Scientist: The target is a stress protein from Actinomycetes, possibly just one domain of it, with this sequence: MIRHILMIRWKDTFTDEIRAKWVDGLEKMQGAIPGLIHLSHGQDILKTEKSWDHVIIADFISVEDIAEYNTHPAHEAIKPYSLPNAAELAYVDFEIPQGQEHLS

The starting minibinder is: SRAALEAAIAQMLPLILQYLRKKGVPDPEGSLRRASAPYVAQLREKFARGEVVTRNDLSAAKYNTIKDALEDNGLSVR

Colleague: All structures and binding outcomes here come from computational prediction, not measurement.

Scientist: The first step is Tyr19Thr, in the binder's first helix. What happens?

Colleague: The predicted effect is negative. The tyrosine lies against the target's Pro34, Gly35, Ile61 and Asp65, and hydrogen bonds to Asp65. Threonine offers only a hydrogen bond to the Pro34 backbone. Binder Gln11 and Lys23 gain polar contacts, but these apparently cannot replace the ring's broad coverage, so Tyr19 stays.

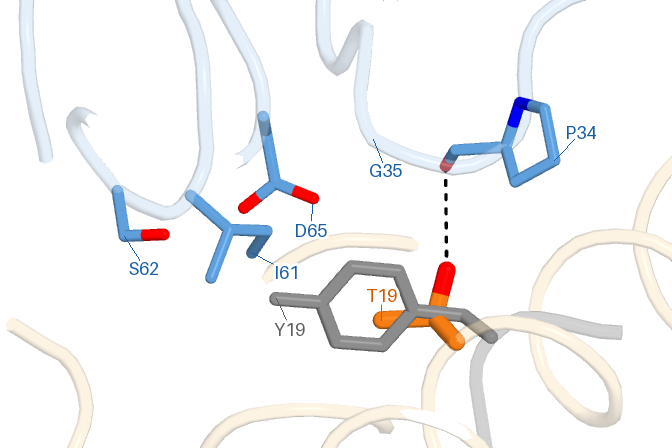
Tyr19Thr near target Pro34, Gly35, Ile61 and Asp65, with the old side chain gray, the new one orange and target residues blue. Dashes in these pictures mark polar contacts in a single prediction; the text goes by what most predictions agree on, which may be fewer bonds.

Scientist: What about Lys62Arg, in the third helix?

Colleague: It is expected to hurt. Lys62 rests against target Ile37 and hydrogen bonds to the backbone of Ile33, Pro34 and Leu36 in a target loop. With arginine, the complex cannot be placed reliably. The charge is unchanged, so I infer that this loop suits lysine's compact tip better than a wide, flat guanidinium group.

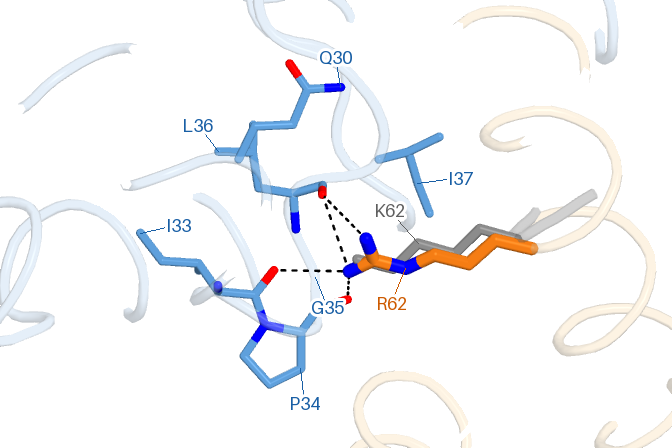
Lys62Arg beside target Ile33, Pro34, Leu36 and Ile37.

Scientist: And Lys62Trp together with Arg78His, at the binder's end?

Colleague: That pair is computed to be strongly unfavorable, and no dependable binding mode emerges. Arg78 has no consistent target contact at this stage, while a bulky indole could hardly reproduce lysine's backbone hydrogen bonds. Position 62 is the likelier cause, though the mutations are not separated.

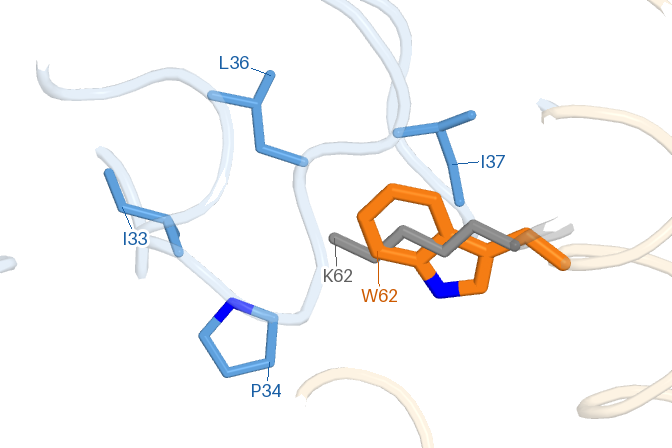
Lys62Trp with target Ile33, Pro34, Leu36 and Ile37.

Scientist: How does Asn64Ser, also in the third helix, fare?

Colleague: The predicted effect is neutral. The asparagine makes no lasting contact, and serine adds a hydrogen bond to Gln98 in the target's tail. Such a bond may gain little over bonding to water. The starting design remains the running best.

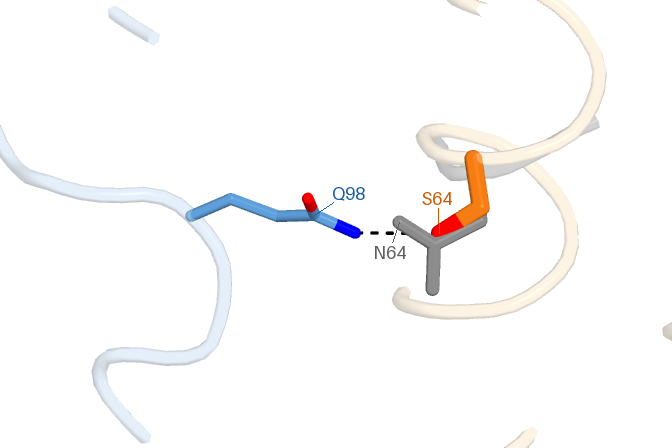
Asn64Ser and target Gln98.

Scientist: Back in the first helix, what does Lys22Met do?

Colleague: The modelled interface is about as good as before. Lys22 forms salt bridges with target Asp65 and Glu68, whereas methionine leans on Pro34. Binder Lys23 picks up a salt bridge to Asp65, which may help compensate. The mutation is not kept.

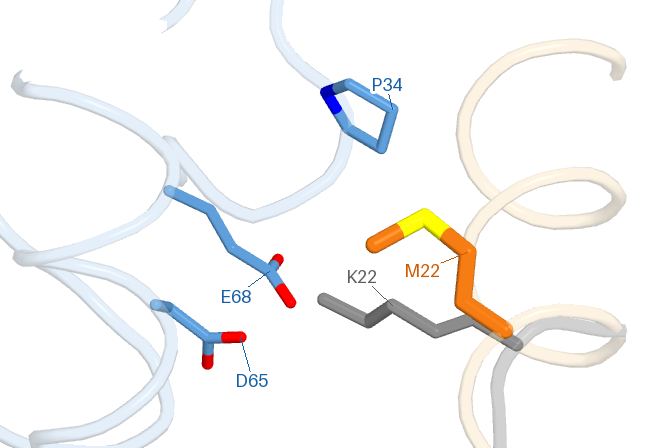
Lys22Met near target Pro34, Asp65 and Glu68.

Scientist: Next is Ile66Val, in the third helix.

Colleague: This is predicted to destabilize the complex. Both side chains touch target Ile61, so the contacts alone don't explain it. Valine is a carbon smaller and may fill that hydrophobic spot less snugly. Ile66 stays.

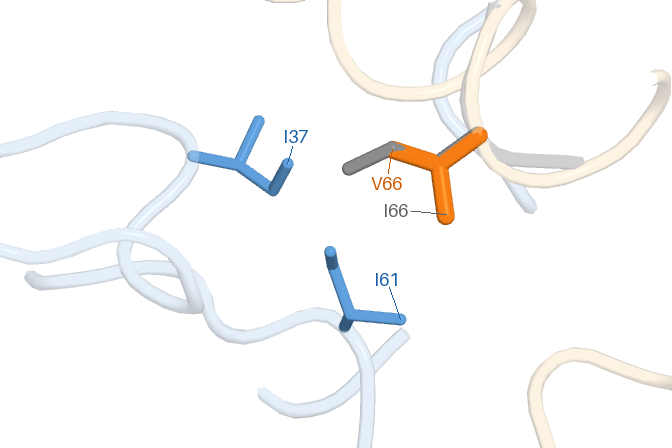
Ile66Val beside target Ile37 and Ile61.

Scientist: And Val77Ser, in the binder's final loop?

Colleague: The modelled interface improves. Valine sits against target Ile61, and serine only grazes it, but binder Tyr63 now reaches Ile61 too. Perhaps the smaller residue lets the ring settle there. This design becomes the running best.

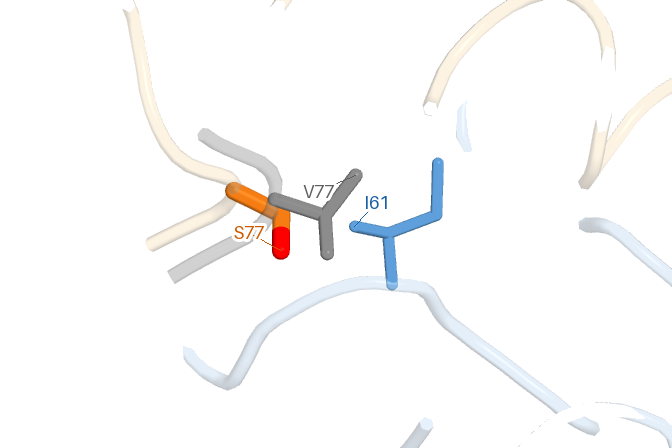
Val77Ser next to target Ile61.

Scientist: What comes of adding Thr54Ser and Asn56Arg, around the start of the third helix?

Colleague: The predicted effect is positive, and both are carried forward. Neither residue at 54 holds a target contact. Asn56 only brushes target His38 and His102, while arginine lies along His38, hydrogen bonds to it and forms a salt bridge with target Asp59, despite the like charge of target Arg3 nearby. Binder Lys22 also regains its bridge to Asp65. Arginine's reach is a plausible explanation, but this step cannot apportion the credit.

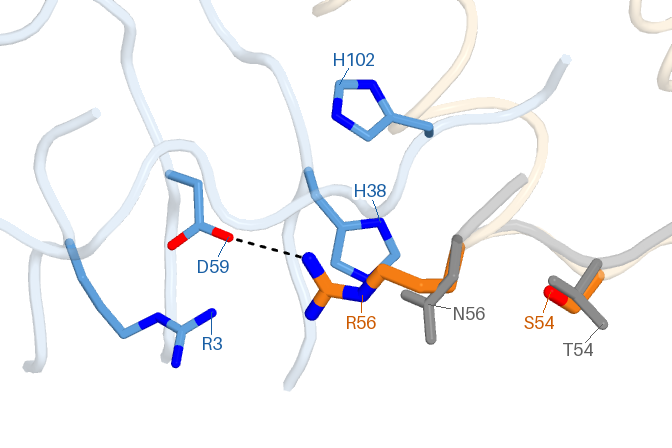
Asn56Arg and Thr54Ser, with target Arg3, His38, Asp59 and His102.

Scientist: Then there is the neighboring Arg55Gln.

Colleague: It is computed to be favorable and joins the running best. Arg55 touches target His38 and hydrogen bonds to the Leu39 backbone. Glutamine gives up that bond but nestles against target Gln30 and His38, and binder Gln11 gains a hydrogen bond to the target's Gly31 backbone. A shorter, neutral side chain may fit more easily next to the binder's new Arg56.

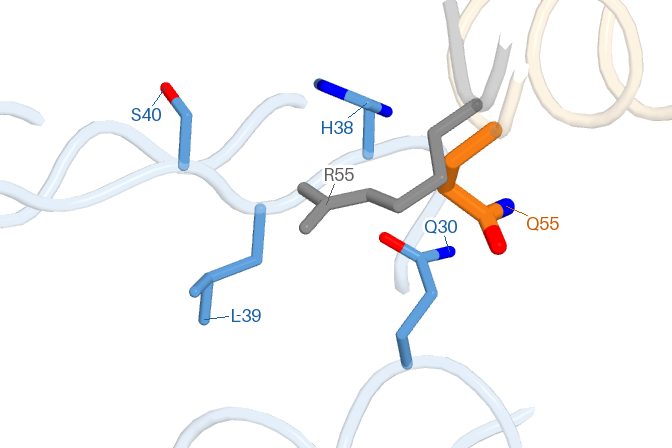
Arg55Gln near target Gln30, His38 and Leu39.

Scientist: What does Tyr19Arg give?

Colleague: The modelled interface deteriorates sharply, leaving the binder's placement uncertain. Arginine could in principle pair with target Asp65, but it lacks the aromatic ring that covers Pro34, Gly35 and Ile61. As with threonine, losing that surface seems costly. Tyr19 is retained.

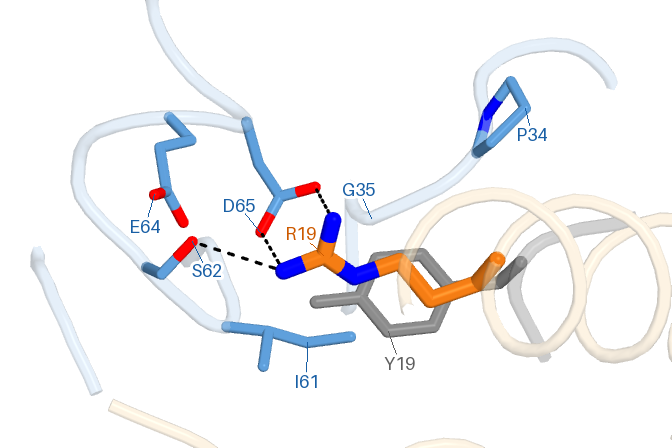
Tyr19Arg with target Pro34, Gly35, Ile61 and Asp65.

Scientist: How about Leu15Val, in the first helix, combined with Ser77Thr?

Colleague: Together they are expected to hurt, so neither is kept. Leucine spans target Gly31, Ala32 and Pro34, while valine reaches only Pro34. Binder Gln11 also loses hold of Gly31, and Arg56 loses its salt bridge. At 77, serine by now rests against target Ile61, as does threonine. The shorter reach at 15 looks responsible, though it isn't tested alone.

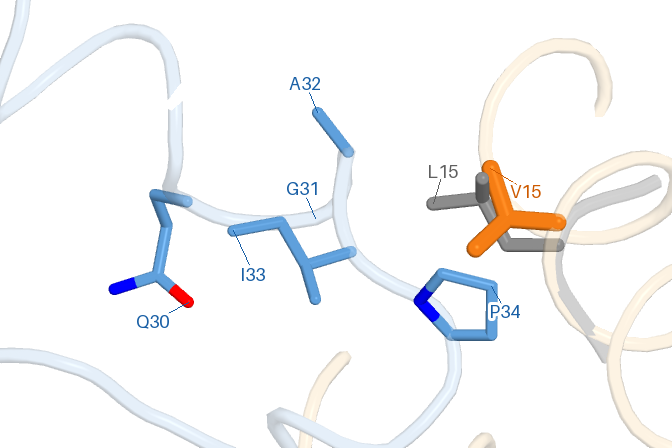
Leu15Val beside target Gly31, Ala32 and Pro34.

Scientist: And Ser36Ala, in the binder's second helix?

Colleague: The prediction is essentially unchanged. Neither side chain engages the target. Elsewhere, binder Ala60 meets target Leu103 and binder Tyr63 hydrogen bonds to Gln98, while Arg56 loses its polar links to target His38 and Asp59 and moves away from Arg3. These shifts may offset one another, and Ser36 stays.

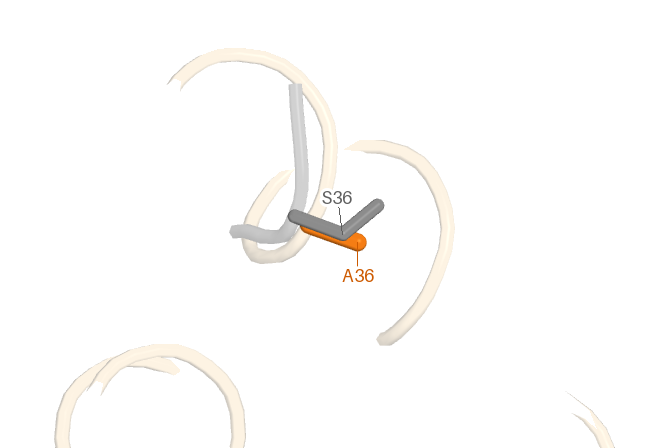
Ser36Ala, with no target residue near enough to draw.

Scientist: What happens with Tyr19Phe plus Ala60Gly, the latter in the third helix?

Colleague: The pair is computed to be unfavorable and is dropped. Phenylalanine covers the same target residues as tyrosine but has no hydroxyl to bond with Asp65. Alanine and glycine both just skim target His102, though glycine tends to weaken helices. Either the lost bond or a floppier helix could account for it.

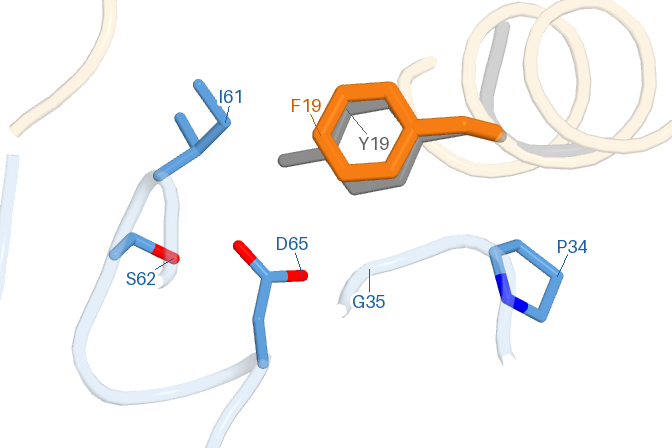
Tyr19Phe near target Pro34, Gly35, Ile61 and Asp65.

Scientist: And Lys22Asn with Lys62Asp?

Colleague: These are predicted to destabilize the complex severely, and no trustworthy arrangement is found. Lys22's salt bridges to target Asp65 and Glu68 can no longer form, and aspartate at 62 would present negative charge to the backbone oxygens that lysine bonds with. Since methionine is tolerated at 22, I suspect position 62 more, without being able to isolate it. Both lysines stay.

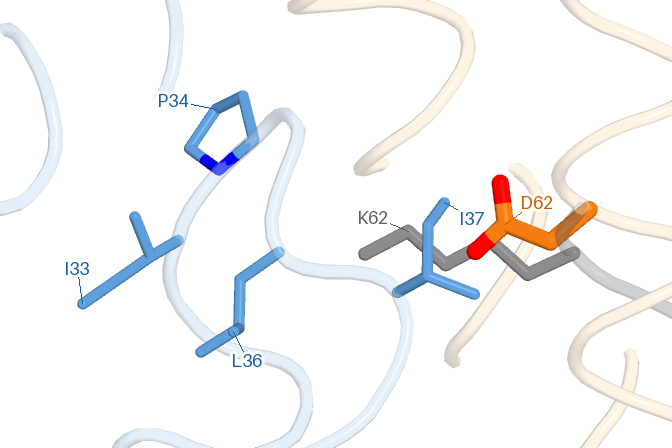
Lys62Asp beside target Ile33, Pro34, Leu36 and Ile37.

Scientist: What does Gly30Ala do, in the binder's second helix?

Colleague: It is expected to make little difference and is not adopted. Neither residue makes a lasting target contact. Binder Arg56 again loses its hydrogen bond to His38 and its salt bridge to the target's Asp59, which suggests those links are not individually decisive.

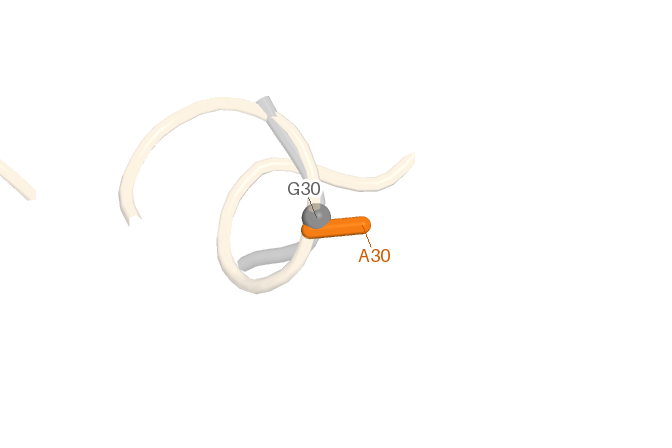
Gly30Ala, with no target residue within drawing range.

Scientist: How about Tyr63Asn, in the third helix?

Colleague: The predicted effect is strongly negative. Tyr63 lies against target Met1 and Ile61, and with asparagine the binder finds no well-defined position. A small polar amide probably cannot cover that hydrophobic surface, so the tyrosine stays.

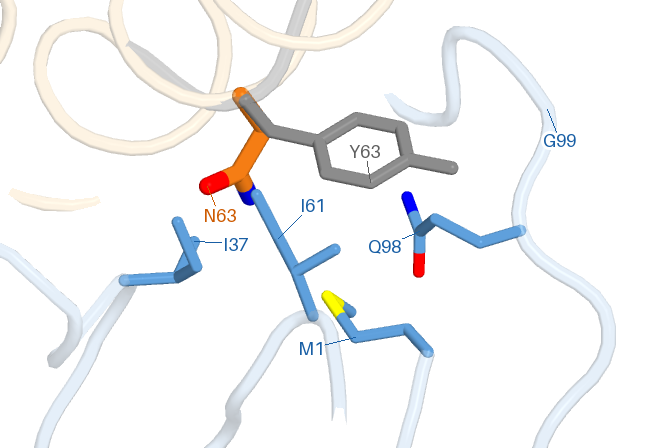
Tyr63Asn laid onto the earlier design's pose, with target Met1, Ile37, Ile61 and Gln98.

Scientist: And Arg56Met?

Colleague: The modelled interface deteriorates. Methionine keeps the contact with target His38 and avoids the like charge near Arg3, but it cannot hydrogen bond to His38 or pair with Asp59. With the rest unchanged, this supports arginine at 56. Its polar tip probably matters, even though those particular bonds come and go in other variants.

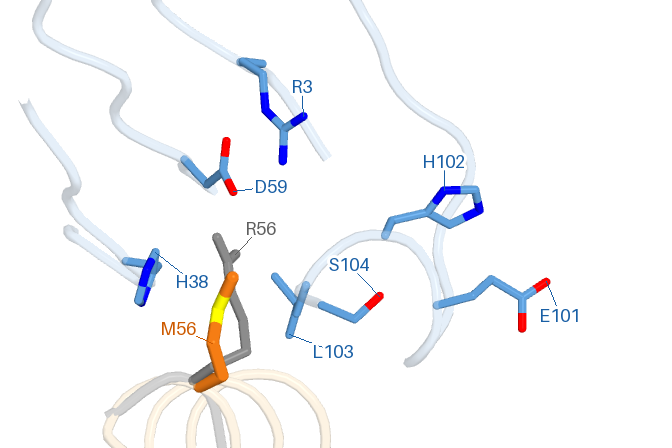
Arg56Met near target Arg3, His38 and Asp59.

Scientist: Which design comes out best overall?

Colleague: The one carrying Thr54Ser, Arg55Gln, Asn56Arg and Val77Ser. It is predicted to be far better than the start, with a confidently modelled interface that also includes a backbone hydrogen bond from binder Arg78 to target Ser62. Its sequence is: SRAALEAAIAQMLPLILQYLRKKGVPDPEGSLRRASAPYVAQLREKFARGEVVSQRDLSAAKYNTIKDALEDNGLSSR

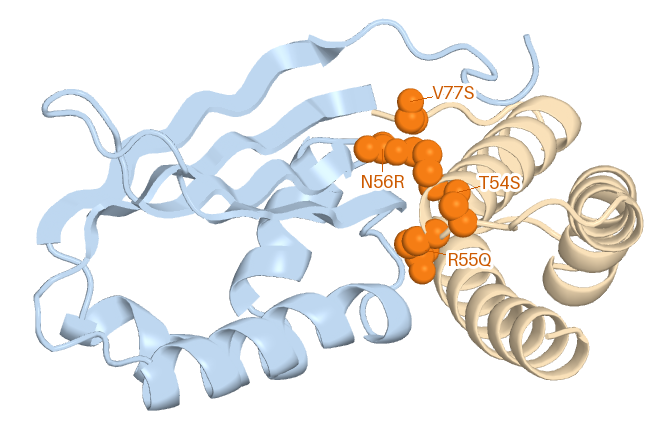
The final complex, with the target pale blue, the binder pale orange and side chains that differ from the start as orange spheres.

Scientist: So what does this target want from a binder?

Colleague: The predictions favor a binder that surrounds the target's Ile33 to Ile37 loop and covers the nearby Ile61. Binder position 62 wants lysine to bond with that loop's backbone. Position 19 wants an aromatic ring, preferably tyrosine, over Pro34, Gly35 and Ile61. Tyrosine at 63 and isoleucine at 66 complete the hydrophobic cover, and leucine at 15 seems to supply useful reach along target Gly31 to Pro34.

Around target His38, they favor neutral glutamine at binder position 55 and arginine at 56, within reach of target Asp59. Small serine is preferred to valine at 77. Binder positions 22, 30, 36 and 64 tolerate the single substitutions tried, with no predicted gain. The things to avoid are replacing Lys62, even with arginine, removing the rings at 19 or 63, shortening the hydrophobic side chains at 66 and probably 15, and making position 56 nonpolar.